# Designing a nanobody against an SprT-like domain protein

The target was an SprT-like domain-containing protein from Endozoicomonadaceae.

Target sequence: MSSDLHQIQQRVIELYALAEQLLQRSFRKPYLRLDLKGETAGQAWIEKRQLRFNPVLLKENREHFLKQTVAHEVAHLLAYDIHGSRIRAHGREWQSIMTDVFQLPADRCHSYDTHRSGRRQWLYQCRCEGKTIALGTTRHNRYHKGTVYLCTTCKAPLKYYGRVQADSEET

Starting nanobody (both chains numbered sequentially, not by an antibody scheme): QVQLVESGGGLVQPRGSLRLSCAASGFTGGPYATSWYRQAPGKEREMVSTISSNGRITNYSDSVKGRFTISRDNAKNTVYLHMNSLKPEDTAVYYCNAFFFGGTPWGQGTQVTVSS

Backbone model:
Amino acid sequence: MSSDLHQIQQRVIELYALAEQLLQRSFRKPYLRLDLKGETAGQAWIEKRQLRFNPVLLKENREHFLKQTVAHEVAHLLAYDIHGSRIRAHGREWQSIMTDVFQLPADRCHSYDTHRSGRRQWLYQCRCEGKTIALGTTRHNRYHKGTVYLCTTCKAPLKYYGRVQADSEET
Amino acid sequence: QVQLVESGGGLVQPRGSLRLSCAASGFTGGPYATSWYRQAPGKEREMVSTISSNGRITNYSDSVKGRFTISRDNAKNTVYLHMNSLKPEDTAVYYCNAFFFGGTPWGQGTQVTVSS
Repeated sequence: MSSDLHQIQQRVIELYALAEQLLQRSFRKPYLRLDLKGETAGQAWIEKRQLRFNPVLLKENREHFLKQTVAHEVAHLLAYDIHGSRIRAHGREWQSIMTDVFQLPADRCHSYDTHRSGRRQWLYQCRCEGKTIALGTTRHNRYHKGTVYLCTTCKAPLKYYGRVQADSEET
Repeated sequence: QVQLVESGGGLVQPRGSLRLSCAASGFTGGPYATSWYRQAPGKEREMVSTISSNGRITNYSDSVKGRFTISRDNAKNTVYLHMNSLKPEDTAVYYCNAFFFGGTPWGQGTQVTVSS
């Protein structure tokens, strides 16, 4: 078993133990795969009892992925097991498992900043609400030396917001 | 480092009451789901009650339902076990443990003795 798959498996075991202790019932644990590509972090396949995860996003965002993303997908399985098929995927049932059972934020979307080739780590804001723009190290250094960059949409100057961290990448 | 410290035990007569406290120190990122366990002489440690981090989910073993109440005060990082209608069979060392990412070690516990 790969080190990455082993870490996911241990987190899944931990989450099921917590759920079983709080809810005082047993649940079937899923089969795990590390075969997703692209920008999708994880998928929960209810009838197959299967969770699929993205190994690239895991490697790039390890701590947050294990803490939050794995829990997100397990919560789908638990919500279905507890409440049946007539629930919304990210409705109150899923949300209550995330917040009340797993003690985690109930963010509806997984949105990791996709770091192509490992560049950028530096987020900037403009006047567009809810938008962040990533700059690479070269542009980041030039910004701190006085270069002004403009948002291509709203034309406002970019202002440094912060460095990308695993805990801050998911919204 | 995270520590959980139990207190509030003592000697009590049957049908009496006690309140146990589980105080957390060194926590970052909490609060966490917390369980009370107990271990009587010559017996294995058993679960007594569990409370979720936000307090919305609680449960109890069958032997204590209706007599014990678990609660928490997250401003104080403390979980309580309110024990009423105590019986001699409740005599044990009581421990708390949290579902922290990575777990917490067992503390020394607090002794509850119910006279017969």

Every structure and binding effect described here was predicted by computer, and none was measured.

## The surface around the target's L18, Q21 and L22

The first mutant, F99D, replaced a CDR3 phenylalanine that rested on the target's L18 and Q21 and hydrogen-bonded through its backbone to the target's Q103. It was predicted to diminish binding sharply, and no reliable complex emerged. A short, charged side chain probably could not cover the hydrophobic L18.

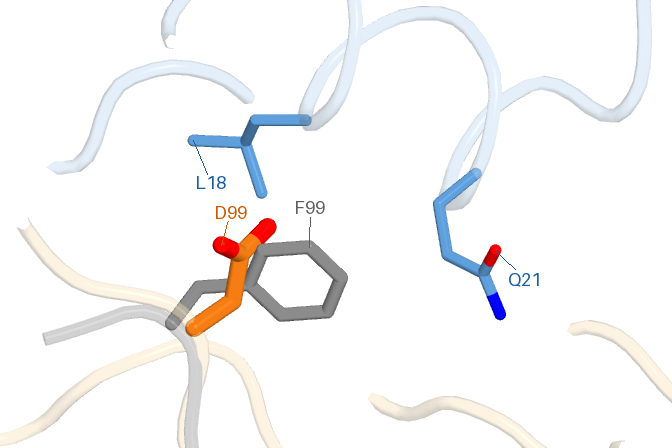
F99D laid onto the earlier pose, with the old side chain gray, the new one orange and the target's L18 and Q21 blue. Each close-up shows one of several predicted models, with close polar atoms joined by dashes; only those that persist from model to model count as bonds in the text.

The next mutant combined A33Q in CDR1 with N54H in CDR2. The backbone of A33 had hydrogen-bonded to the target's Q103, and N54 to the target's D100. The predicted loss was large and the pose uncertain. Both replacements were bulkier, so either might have crowded the interface.

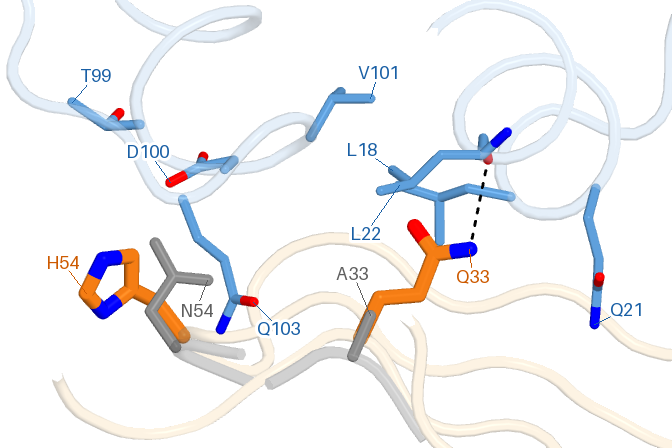
A33Q and N54H with the target's L22, D100, Q103 and nearby residues.

F99M exchanged the ring lying on the target's L18 and Q21 for a flexible, nonpolar chain. It ranked lower than the starting design. Methionine kept that packing, and the binder's I57 reached the target's V101, but the backbone bond to Q103 disappeared. Preserving hydrophobic character may explain why it fared less badly than aspartate.

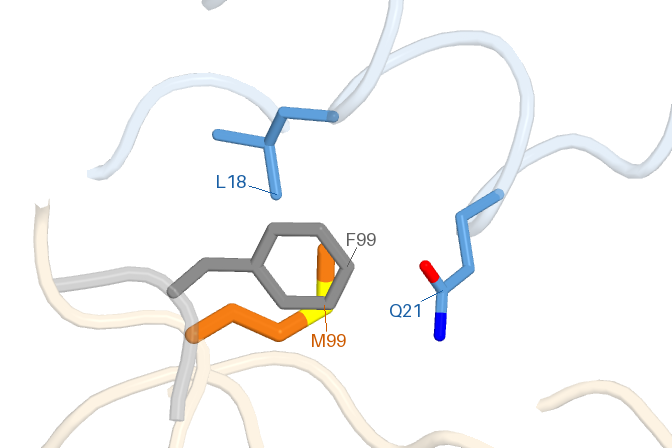
F99M with the target's L18 and Q21.

S35P and I57S altered a serine hydrogen-bonded to the target's Q21 and a CDR2 isoleucine lying against the target's L22 and D100. The pair was predicted to be severely damaging and gave no dependable pose. Proline lacks the hydroxyl and can distort a β-strand, while serine offers leucine little nonpolar surface; either could have been responsible.

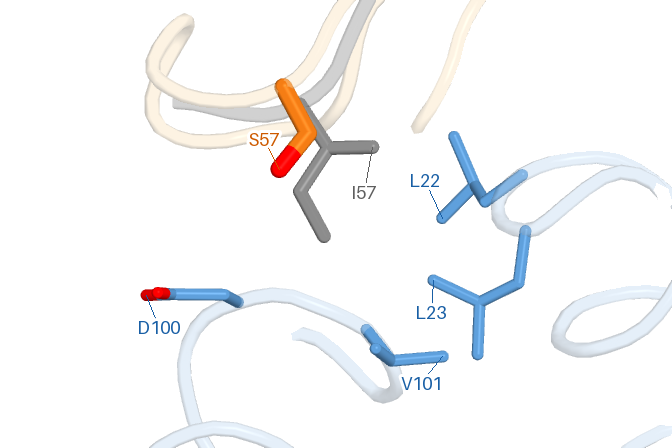
I57S laid onto the earlier pose, with the target's L22, L23, D100 and V101.

## CDR3 and the neighbouring strands

F100V shortened a CDR3 residue that only grazed the target's E14. It was predicted to boost binding and became the incumbent, the best design so far and the parent of subsequent mutants. Valine also just brushed E14, but the binder's A33 now met the target's L22, and I57 met L23. Hydrogen bonds from the binder's T50 and N59 to Q21 were lost. The benefit may have come indirectly, from the nanobody settling differently on the helix.

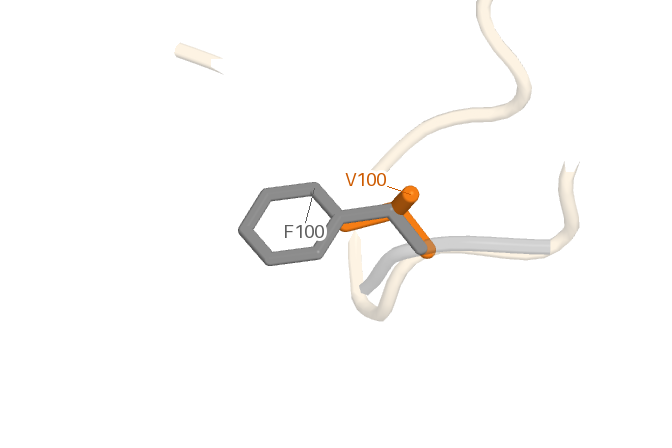
F100V, with no target residue close enough to be drawn.

N59G and F99P were then introduced together. In the incumbent, N59 hydrogen-bonded to the backbone of the target's L22 and leaned on Q24, while F99 covered A17, L18 and Q21. The mutant ranked far lower, without a trustworthy pose. Glycine removed a bonding side chain and proline constrained CDR3, both plausible causes.

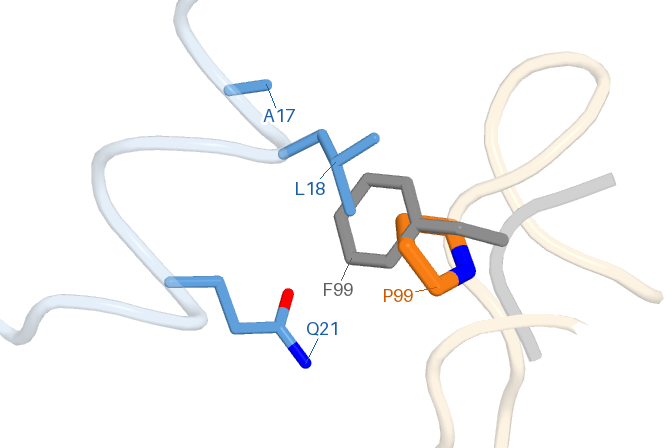
F99P laid onto the earlier pose, with the target's A17, L18 and Q21.

Another mutant paired S52I, at a CDR2 serine touching the target's L22, with F99E, at the ring over A17, L18 and Q21. A steep predicted loss followed, and the complex could not be placed reliably. Glutamate echoed the trouble with aspartate on this largely nonpolar patch, although isoleucine may also have been too large.

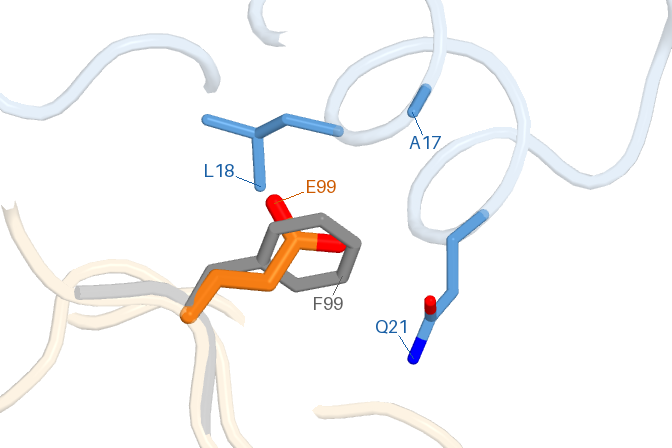
F99E laid onto the earlier pose, with the target's A17, L18 and Q21.

S35P and F99M were next combined, changing both the hydroxyl bonded to the target's Q21 and the ring beside it. This was predicted to diminish binding greatly and left the pose unresolved. Methionine alone had preserved a complex in the starting design, so suspicion fell on the proline, though it was never tested singly.

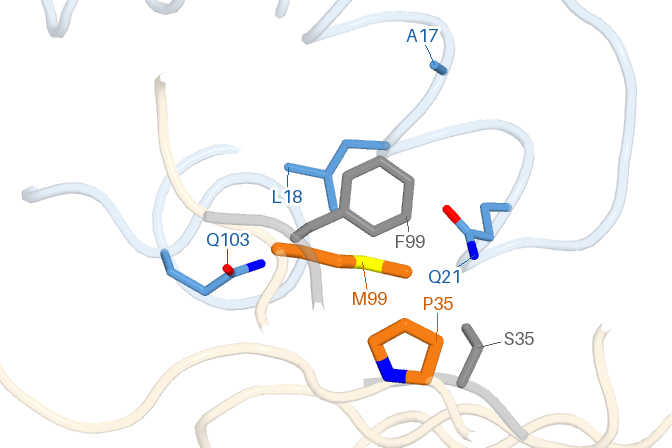
F99M and S35P with the target's A17, L18, Q21 and Q103.

S52Y enlarged the serine against the target's L22, while F101L removed a CDR3 ring lying on the target's R11 and K67. The mutant ranked much lower and had no convincing pose. Position 52 may have lacked room for tyrosine, or leucine may have covered the long arginine and lysine side chains less well.

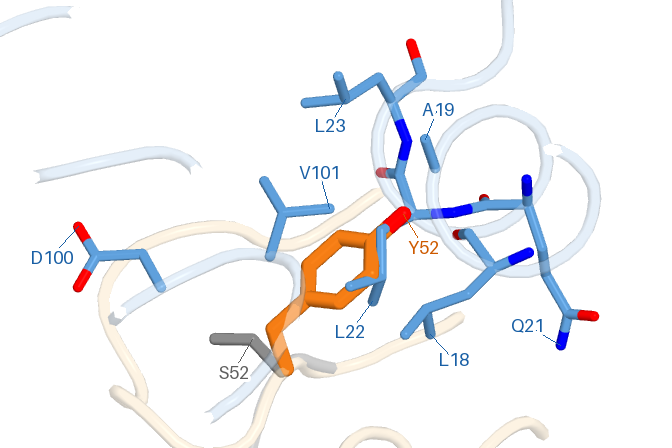
S52Y laid onto the earlier pose, with the target's L22, D100, V101 and surrounding residues.

## CDR1 and the loops facing the target's charged residues

G29D and Y32S both lay in CDR1, where G29 had no persistent target contact and Y32 skimmed the target's Q103. The pair brought a predicted gain and, added to F100V, formed the new incumbent. D29 made a salt bridge with the target's K67, whereas S32 made no lasting contact. The charge pairing was the likeliest explanation, but this mutant could not separate the substitutions.

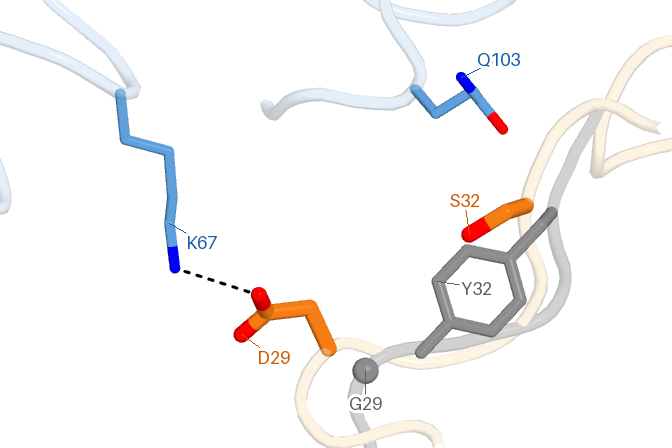
G29D and Y32S with the target's K67 and Q103.

D29F and R56Y placed aromatic rings where the binder had salt bridges, from D29 to the target's K67 and from R56 to the target's D100. They were predicted to be very damaging, and no credible pose remained. Neither ring could supply the complementary charge, which probably mattered at one or both sites.

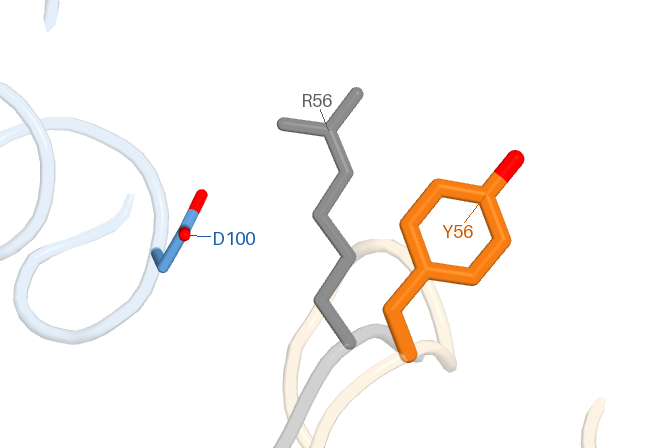
R56Y laid onto the earlier pose, with the target's D100.

G102I added a branched side chain to a CDR3 glycine whose backbone hydrogen-bonded to the target's E14. It ranked far below the incumbent, with an uncertain pose. The loop may have needed glycine's small size or unusual backbone angles to approach the helix.

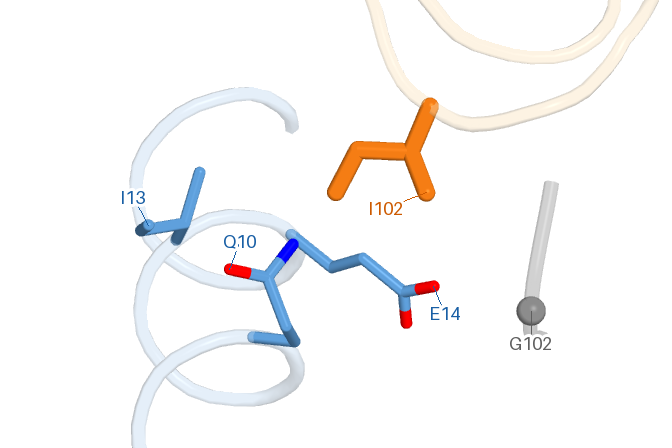
G102I laid onto the earlier pose, with the target's Q10, I13 and E14.

G102A made a smaller change to that E14-bonded glycine, alongside G103M at the binder's adjacent glycine, which scarcely reached E14. The predicted loss was large. Neither new residue held a contact, and the binder's F101 left the target's L66 and K67 for E14. This suggested a displaced loop, consistent with a need for glycine at 102, although M103 may have contributed.

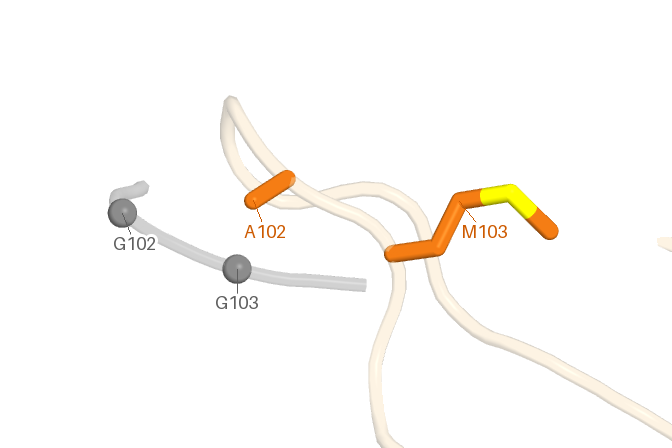
G102A and G103M, with the old binder laid onto the new pose and no target residue close enough to be drawn.

## CDR2 and the edges of the interface

S53G was combined with F99M. The CDR2 serine had touched and hydrogen-bonded to the target's Q103, while F99 still covered A17, L18 and Q21. The combination was predicted to be advantageous, and both substitutions joined the incumbent. M99 kept the same packing partners, and G53 only brushed Q103. The contacts did not explain the gain. Since F99M alone had ranked lower in the starting design, its effect may have depended on context, or glycine may have outweighed its cost.

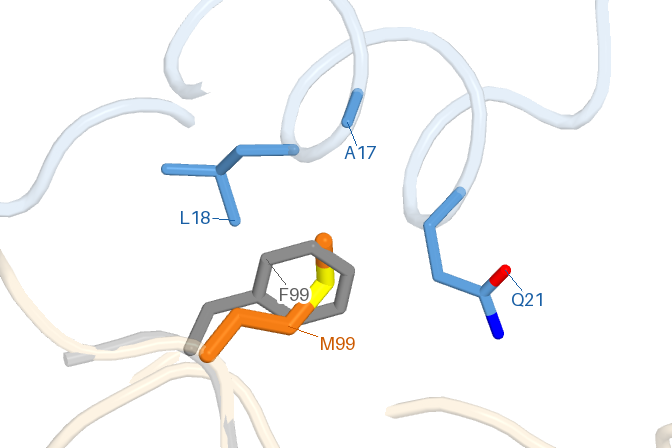
F99M with the target's A17, L18 and Q21.

I57L and N59Y followed. I57 had spanned the target's L22, L23, D100 and V101, while N59 bonded to the L22 backbone and touched Q24. The pair was predicted to be tolerated, ranking about level, and the incumbent was retained. L57 kept only L22 and Y59 only Q24, and the binder's M47, T50 and M99 also lost some packing. However, the binder's S32 gained contacts with the target's L18, Q103 and F102 backbone, perhaps compensating.

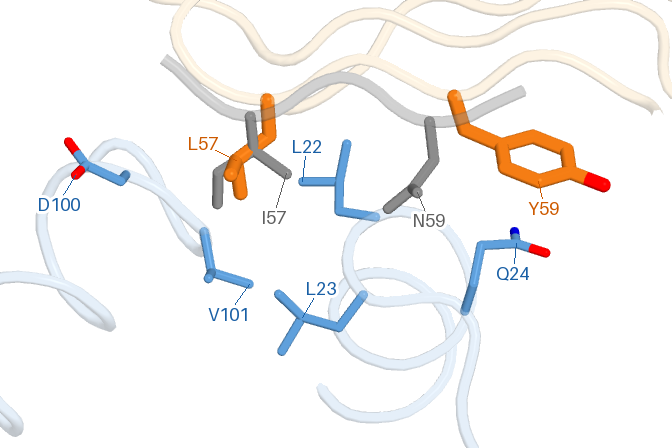
I57L and N59Y with the target's L22, L23, Q24, D100 and V101.

G53P stiffened the CDR2 position at the edge of the target's Q103, and F101Y added a hydroxyl to the ring against the target's R11, L66 and K67. The mutant ranked far lower. P53 packed against Q103, but Y101 lost L66, the binder's R56 stopped packing on D100, and I57 lost the target's L22 and V101. Proline may have shifted CDR2, or the hydroxyl may have suited the leucine poorly.

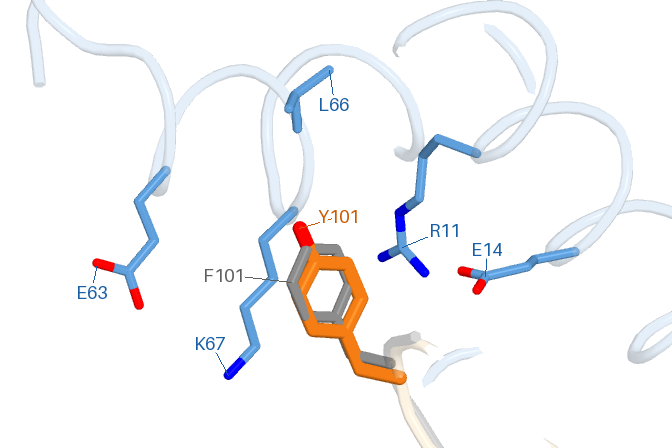
F101Y with the target's R11, L66, K67 and neighbouring residues.

D29L replaced the CDR1 aspartate paired with the target's K67 by an uncharged residue of similar size. It was predicted to diminish binding substantially. Leucine found no stable partner, and a restored hydrogen bond from the binder's N59 to the Q21 backbone did not make up for it. This single substitution supported a real role for the salt bridge in the modelled complex.

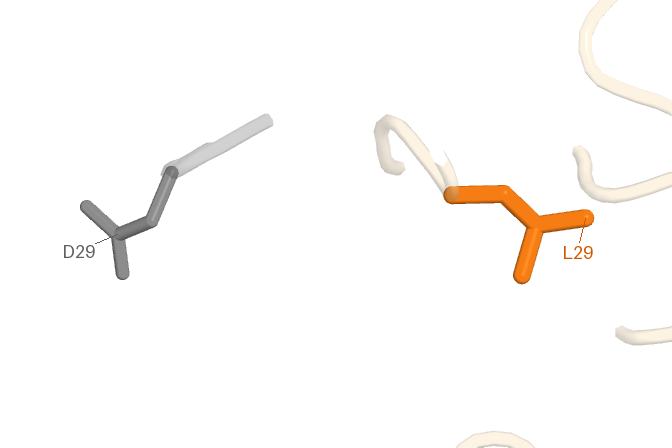
D29L, with the old binder laid onto the new pose and no target residue close enough to be drawn.

## What the target wants from a binder

The best design carried G29D, Y32S, S53G, F99M and F100V. It ranked far higher than the start, and its interface was predicted with confidence.

Its sequence: QVQLVESGGGLVQPRGSLRLSCAASGFTDGPSATSWYRQAPGKEREMVSTISGNGRITNYSDSVKGRFTISRDNAKNTVYLHMNSLKPEDTAVYYCNAMVFGGTPWGQGTQVTVSS

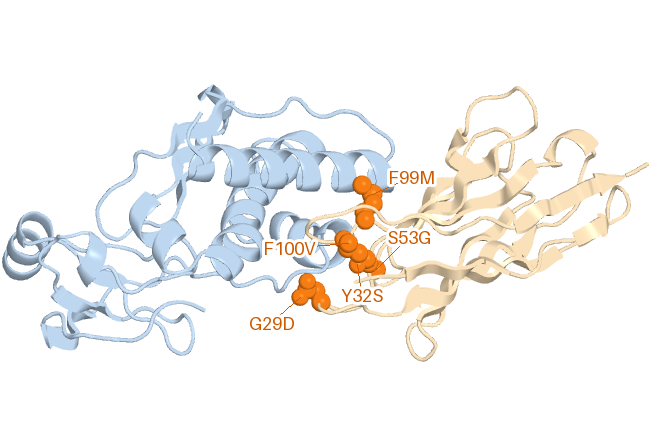
The whole final complex, with the target pale blue, the binder pale orange and side chains that differ from the start as orange spheres.

The predictions favored nonpolar cover for the target's helix: methionine or phenylalanine at binder position 99 over A17, L18 and Q21, with A33, T50, S52 and I57 around L22. Polar groups complemented this packing. The binder's S35 and Y37 hydrogen-bonded to the target's Q21, N59 to the L22 backbone, and N54 to D100. The binder's R56 also lay against D100, though their salt bridge was absent from the final model.

On the other flank, the predictions favored aspartate at binder position 29 opposite the target's K67, phenylalanine at 101 against R11, L66 and K67, and glycine at 102 beside E14. Valine was preferred to phenylalanine at binder position 100.

The clearest things to avoid were an acidic residue at binder position 99, bulk at 102 and loss of the charge at 29. Prolines at 35, 53 or 99 and large side chains at 52 also accompanied heavy predicted losses, but only in double mutants, so those warnings were less certain.